# Editing a nanobody against a DUF4907 protein

The target, a DUF4907 domain-containing protein from Bacteroidota: MKQYILVLLLSSFFLTSMSQESEVVEAIEYKMVVKLDIRTETFKADTGWGYNIFLDGQQYIHQDIIPSVPEHYGFKSEEDAAKTAQFVANKIRRNIIPPSVTPQELDSLGVYEMKEK

The starting nanobody: QVQLVESGGGLVQAGGSLRLSCAASGFSVRIHAMHWYRQAPGKEREWVAAILIVGGITHYADSVKGRFTISRDNAKNTVYLQMNSLKPEDTAVYYCNVKKIINVDYADDYWGQGTQVTVSS

Here is the predicted structure of the unmutated complex.
């Protein structure tokens, strides 16, 4: 029965065999890429708040300072760290590797105030 | 503790095929982008192929598109490079590479020792 769902997609098989082969290949590639479990957690760092990002239960990122800015201290609050962690997690979901964050993006998140004010 | 060990190189006639393996330890190939590079004598090391984290998306250098296929086996923690229709200009030492992310600003760069591929005319 489960294989017949794929066969049902092939009901127009005779007219679109090349298209069908392409769809099967895409389905196989999509299916072979098991859903990536992305989990974030915040932690109290030496100079503020940080975050960890885990992929399939394995630590992928340990961020104890605000990224991409000249100051070398953590986020001012757990909420700021959590917002940034989710922003980075969304970049990972889109295969943006490394999932870099600009000062402008941090400012837009409200977690970093850009200088010269 | 991060190790990358390439194998599968050798001497092959033009038009032939080889399959390279990169056995990884100390990290999971499932959650890192993995790369193949190559270096021919007297040339700079050049990128060949990549396999990304989400969706198993693959990318190739123009010089190898349609002939080479990168893949991985998560259960064996191994990445492969299937090389078909080999040409003498594919002769090189082939390297497996991972840029293991530490944070969004910093990654550690790891390389294997390489495996020699020689394609005779």
């Amino acid at each position: 029965m489960k294989q017949y769902i794929l066969v049902l997609l092939l009901s127009s098989f005779f007219l679109t065999s090349m298209s069908q082969e392409s769809e099967v290949v895409e389905a196989i590639e999509y299916k072979m890429v098991v859903k990536l479990d992305i989990r974030t957690e915040t932690f109290k760092a030496d100079t503020g708040w940080g975050y960890n990002i885990f992929l399939d239960g394995q630590q992928y990122i340990h961020q104890d300072i605000i990224p991409s800015v000249p100051e070398h201290y953590g986020f001012k609050s757990e909420e700021d760290a959590a917002k940034t962690a989710q922003f980075v997690a969304n970049k990972i979901r889109r295969n943006i590797i490394p999932p870099s964050v600009t000062p402008q993006e941090l400012d837009s998140l409200g977690v970093y105030e850009m200088k010269e004010k | 503790q991060v190790q990358l060990v390439e194998s599968g190189g050798g001497l092959v006639q033009a038009g032939g095929s080889l399959r390279l393996s990169c056995a990884a330890s100390g990290f999971s190939v499932r959650i890192h982008a993995m790369h193949w590079y190559r270096q021919a004598p007297g040339k700079e090391r050049e990128w060949v192929a990549a396999i990304l984290i989400v969706g198993g998306i693959t990318h190739y250098a123009d010089s190898v598109k349609g002939r080479f296929t990168i893949s991985r086996d998560n259960a064996k923690n191994t990445v492969y490079l299937q090389m078909n229709s080999l040409k003498p200009e594919d002769t090189a030492v082939y390297y497996c590479n991972v840029k293991k992310i530490i944070n969004v600003d910093y990654a550690d760069d790891y390389w294997g020792q390489g495996t020699q591929v020689t394609v005779s005319s």

The binder's CDR1 lies against target L55, D56, Q58 and Y60, and its CDR2 reaches target L36, R93, N95 and I97. CDR3 follows the target strand from Y60 to Q63 and meets loops at P67, S68, P98 and P99. Residues are numbered sequentially along each chain, not by an antibody scheme.

Nothing here was made or tested, so all structures and outcomes are computed. Each step edits the incumbent, the best design so far, and is compared with it.

## R30->L/L52->F/I53->L

What happens when CDR1 and CDR2 change together? Binder R30 forms a salt bridge with target D56 and a hydrogen bond to the V34 backbone. Binder L52 touches target N95, while binder I53 contacts target L36, Y60 and I97 and bonds to N95 through its backbone.

The variant underperforms badly in silico, finding no reliable pose, and is dropped. Leucine cannot keep the salt bridge, but no single edit can be blamed.

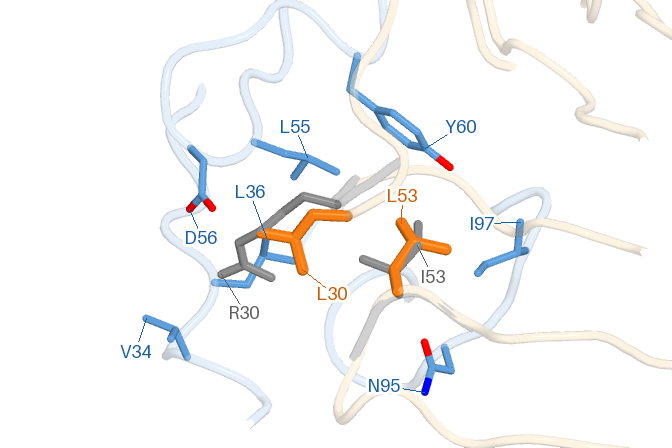
I53->L and R30->L, laid onto the earlier pose near target V34, D56, Y60 and N95, with old side chains gray, new ones orange and target residues blue. Throughout, dashed lines are the polar contacts of just the one model drawn; some don't hold up in repeat predictions, and the text doesn't count them.

## L52->I

Can an isomer stand in for binder L52, which rests on target N95?

The edit is predicted to impair binding severely, and L52 stays. No dependable pose emerges. Isoleucine branches closer to the backbone, at the beta carbon, which may not suit this part of CDR2.

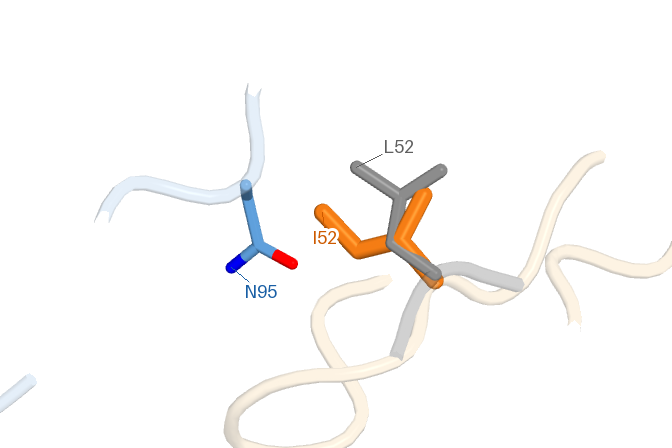
L52->I beside target N95.

## I31->F

How does an aromatic ring fare in place of binder I31, which lies against target L55 and Q58?

It underperforms by a wide margin in silico and is discarded. The model cannot place the binder with confidence, so crowding by the rigid ring is only a guess.

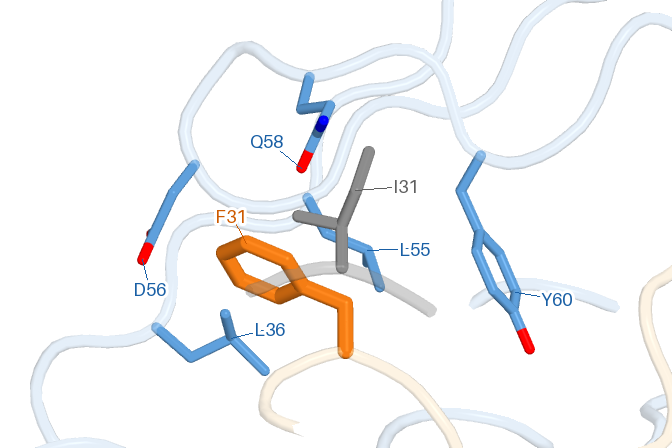
I31->F with target L36, L55, D56, Q58 and Y60.

## N103->T

What does threonine do at binder N103, a CDR3 residue touching target Q63?

This variant outperforms the incumbent in silico and replaces it. T103 still touches Q63, while binder R30 loses its hydrogen bond to target V34. Threonine's liking for extended backbones might help, but the contacts do not explain the gain.

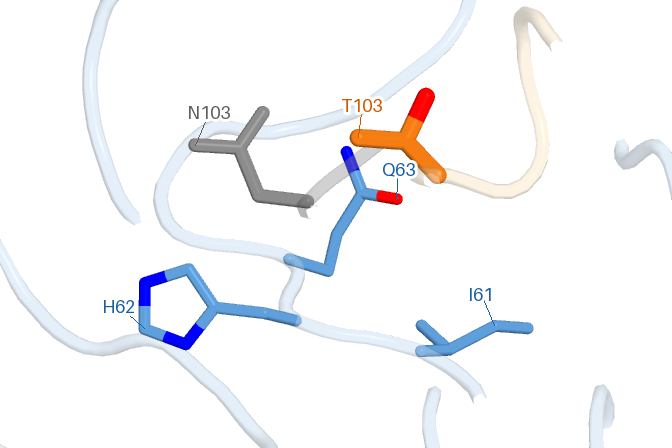
N103->T beside target I61, H62 and Q63.

## D105->F

Binder D105 rests on target P67 and hydrogen-bonds to both the backbone and side chain of target S68. Can phenylalanine take its place?

Predicted binding is greatly impaired, so D105 remains. F105 lies against P67 and S68 but makes neither hydrogen bond. This loop appears to need a polar partner more than added hydrophobic surface.

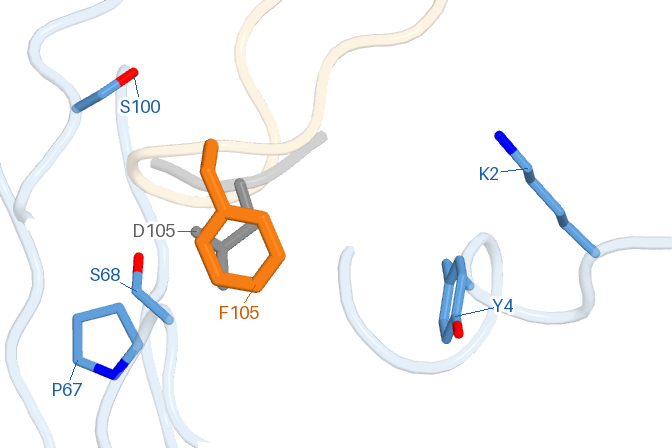
D105->F near target P67, S68 and S100.

## L52->T

How does a small polar residue compare with binder L52 against target N95?

The variant underperforms in silico and is set aside, even though T52 keeps the contact and adds a hydrogen bond to N95. Threonine, like isoleucine, is beta-branched, so leucine's shape may matter more than the extra bond.

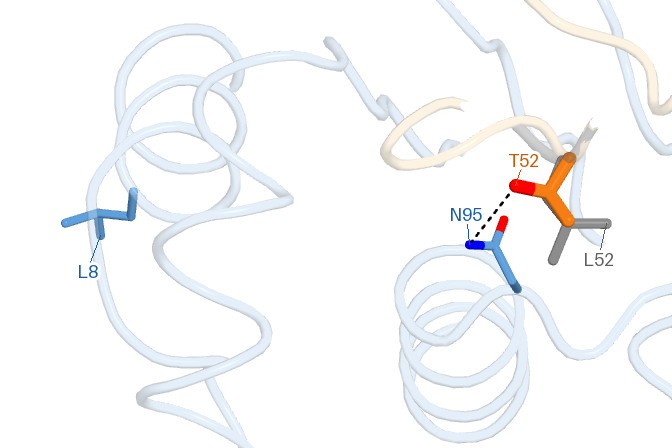
L52->T with target L8 and N95.

## I101->L

Binder I101 sits in a hydrophobic patch formed by target Y60, I61 and P98. What follows from moving its branch point outward?

The edit is predicted to improve binding and joins T103 in the incumbent. L101 keeps those partners and also reaches target P99, suggesting that it fills the patch more completely.

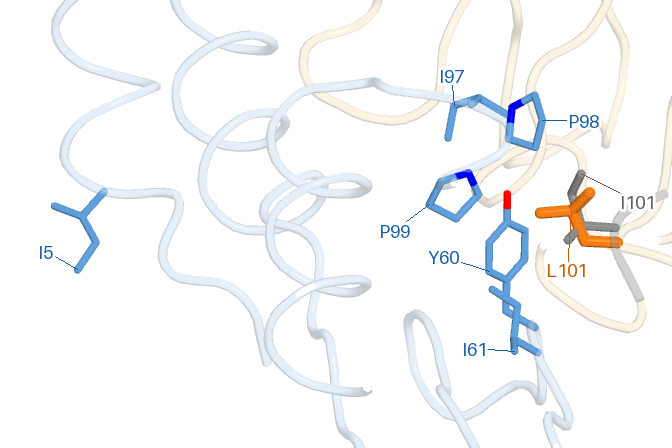
I101->L among target Y60, I61, I97, P98 and P99.

## I31->R

In the incumbent, binder I31 touches target L55, D56 and Q58. What does a positive charge do here?

The variant heavily underperforms in silico and is dropped. R31 forms a salt bridge with D56, keeps L55 and reaches target L36, but loses Q58. Binder R30 already pairs with D56, so another long, charged side chain may add little while fitting poorly.

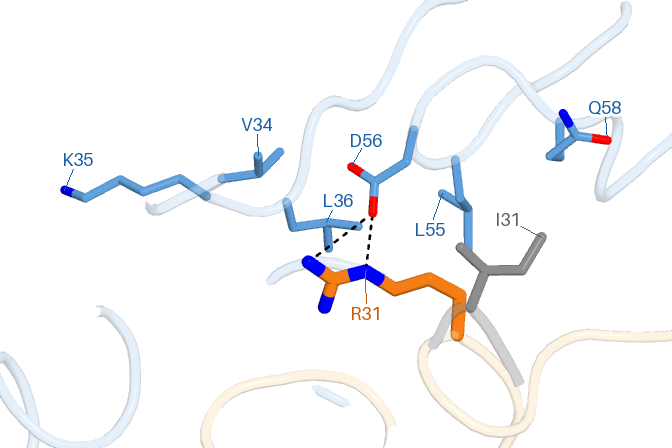
I31->R near target L36, L55, D56 and Q58.

## I102->M

Binder I102 makes a backbone-to-backbone hydrogen bond with target H62. Does its side chain matter?

Methionine is predicted to impair binding, and I102 is kept. The bond survives, so the contacts offer no explanation. Beta-branched isoleucine may simply hold CDR3 in a strand-like shape better.

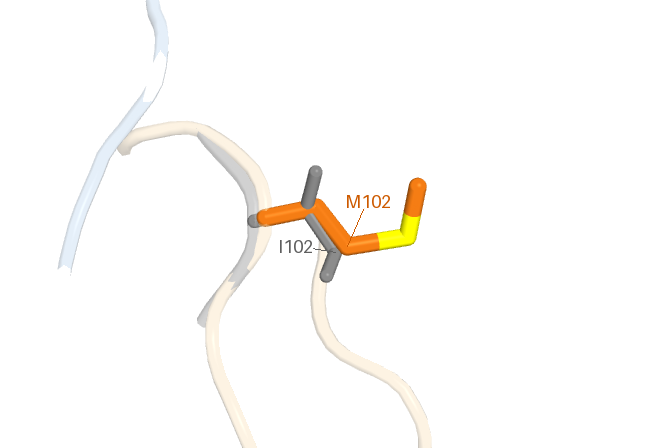
I102->M, with no target residue close enough to be drawn.

## S28->A/I31->T/V54->T

How do these edits fare together? Binder S28 only grazes target Q58, and binder I31 touches target L55, D56 and Q58. Binder V54 lies on target R93 and N95, with a backbone hydrogen bond to N95.

The combination underperforms sharply in silico and is not kept. A28 remains marginal, and T31 loses Q58. T54 touches target L36 and adds hydrogen bonds to N95 and the R93 backbone. The new bonds may not repay the loss of nonpolar packing, though the edits cannot be separated.

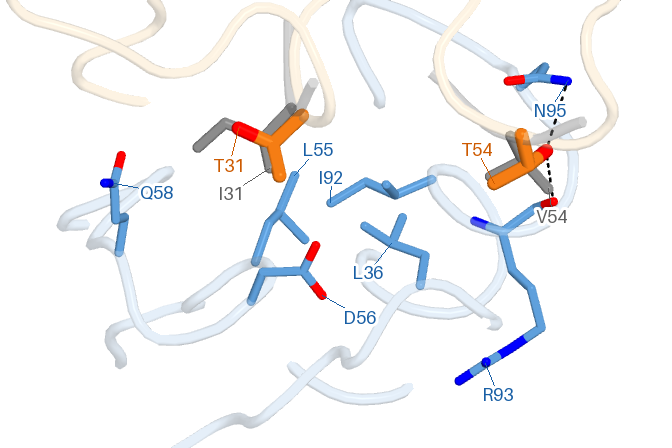
V54->T and I31->T with target L36, L55, D56, Q58, R93 and N95.

## T103->N

With L101 in place, what happens if binder T103, against target Q63, returns to asparagine?

Predicted binding is essentially unchanged, and T103 stays. N103 touches Q63 just as threonine does. The earlier advantage of threonine therefore seems modest or dependent on its surroundings.

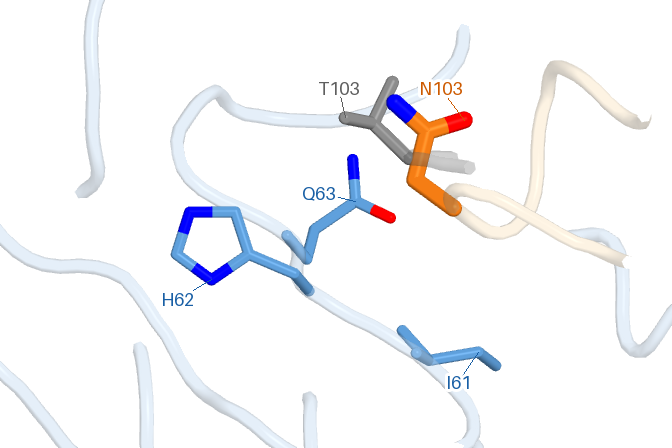
T103->N beside target I61, H62 and Q63.

## V54->A/I102->L/V104->E

Binder V54 contacts target R93 and N95, and binder I102 pairs with the target H62 backbone. Binder V104 bonds through its backbone to target Q63 and nestles among P67, V88 and P99. What comes of changing all of them?

The edits are predicted to impair binding drastically and are discarded. No trustworthy pose is found. Putting glutamate's charge in a hydrophobic pocket is a plausible cause, but the other edits could contribute.

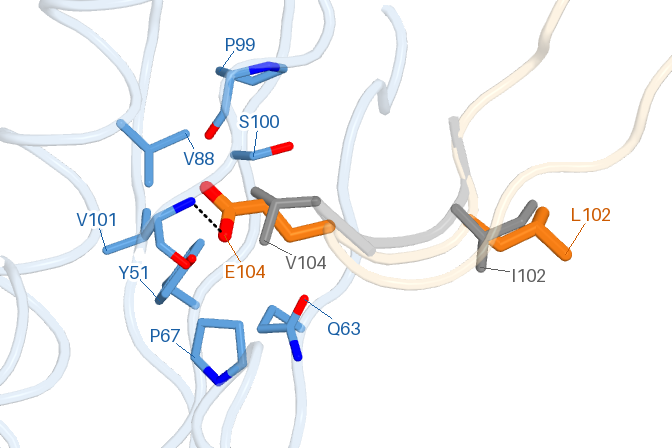
V104->E and I102->L with target Q63, P67, V88 and P99.

## S28->T/I31->L/A33->V

What does reshaping CDR1 do? Binder S28 and A33 only brush target Q58 and I97, respectively, while binder I31 lies on target L55, D56 and Q58.

This variant outperforms the incumbent in silico, and all three edits carry forward. T28 hydrogen-bonds to Q58, L31 keeps isoleucine's partners, and V33 settles against I97. The pose shifts, and binder I53 loses contact with target L36. CDR1 may fit more closely, but this step cannot assign the credit.

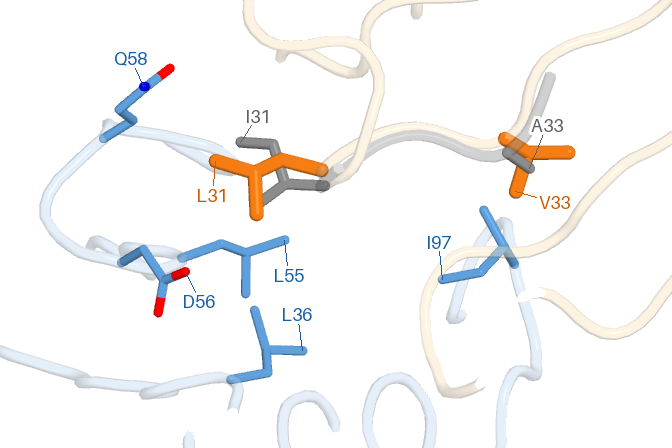
I31->L and A33->V with target L36, L55, D56, Q58 and I97.

## L31->F

In the shifted pose, binder L31 touches target L55, D56 and Q58. How does phenylalanine compare now?

It underperforms in silico, so L31 stays. F31 keeps those contacts and adds target L36. Touching more does not ensure a better fit, and both phenylalanine results suggest that a medium aliphatic side chain suits this spot better.

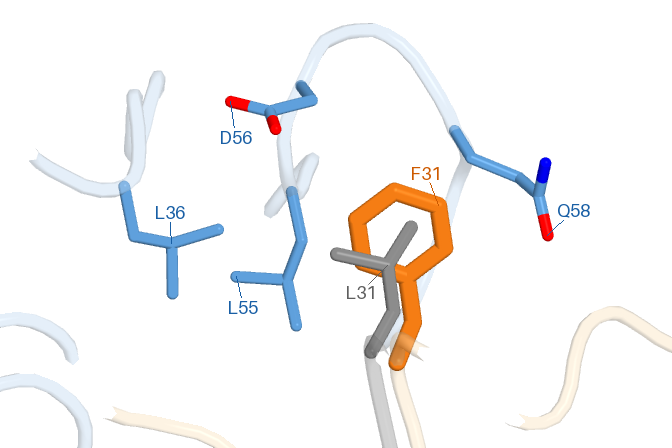
L31->F with target L36, L55, D56 and Q58.

## I53->M/L101->Y/T103->R

What do longer side chains do? Binder I53 contacts target Y60 and I97 and bonds to N95 through its backbone. Binder L101 lies on target Y60, I61, P98 and P99, and binder T103 on target Q63.

Together they are predicted to impair binding, and the incumbent stands. M53 loses the N95 bond, and Y101 trades Y60 and P99 for target I97. R103 adds contact with target I65 and a salt bridge to D64. As the pose shifts, binder V104 gains target I61, but binder D105 loses its bond to the target S68 side chain. The losses probably outweigh the gains, with no edit singled out.

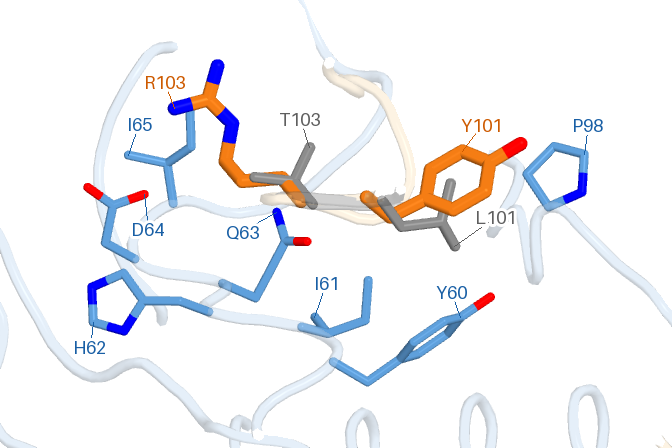
L101->Y and T103->R near target Y60, I61, Q63, D64, I65 and P98.

## V33->A

Binder V33 presses against target I97. What does returning to alanine do?

The variant performs about as well as the incumbent in silico, and V33 is retained. A33 hardly reaches I97, so that contact seems dispensable. The earlier CDR1 gain more likely comes from T28, L31 or both.

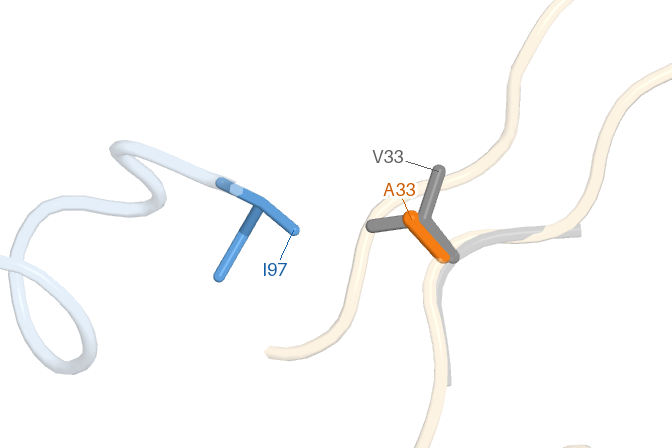
V33->A beside target I97.

## The resulting design

The best design overall carries S28->T/I31->L/A33->V/I101->L/N103->T: QVQLVESGGGLVQAGGSLRLSCAASGFTVRLHVMHWYRQAPGKEREWVAAILIVGGITHYADSVKGRFTISRDNAKNTVYLQMNSLKPEDTAVYYCNVKKLITVDYADDYWGQGTQVTVSS

It far outperforms the starting nanobody in silico. Its interface is confidently predicted and includes a salt bridge from binder framework residue R72 to target E29.

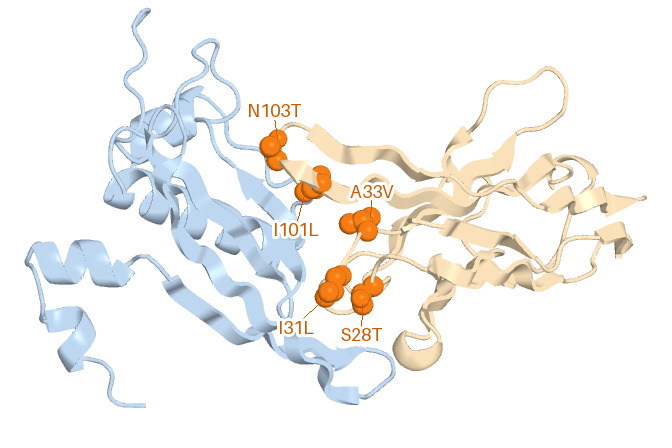
The final complex, with the target pale blue, the binder pale orange and side chains that differ from the start as orange spheres.

## What this target wants

In CDR3, the predictions favor leucine at binder 101 for the patch around target Y60, I61, P98 and P99, isoleucine at 102 alongside target H62, and aspartate at 105 to hydrogen-bond with target S68. Binder V104 fills a hydrophobic pocket, though it is never edited alone.

In CDR1, they favor a medium aliphatic residue at binder 31, with T28 bonding to target Q58 and R30 pairing with target D56. In CDR2, they favor leucine at 52, beside I53 and V54, whose backbones bond to target N95. The individual contributions of binder 28, 30, 53 and 54 remain unresolved. Binder 33 accepts alanine or valine, and 103 threonine or asparagine.

The predictions argue against phenylalanine or arginine at binder 31, beta-branched residues at 52, methionine at 102 and phenylalanine at 105. On this modelled surface, an added hydrogen bond or salt bridge does not by itself justify giving up a well-fitting hydrophobic side chain.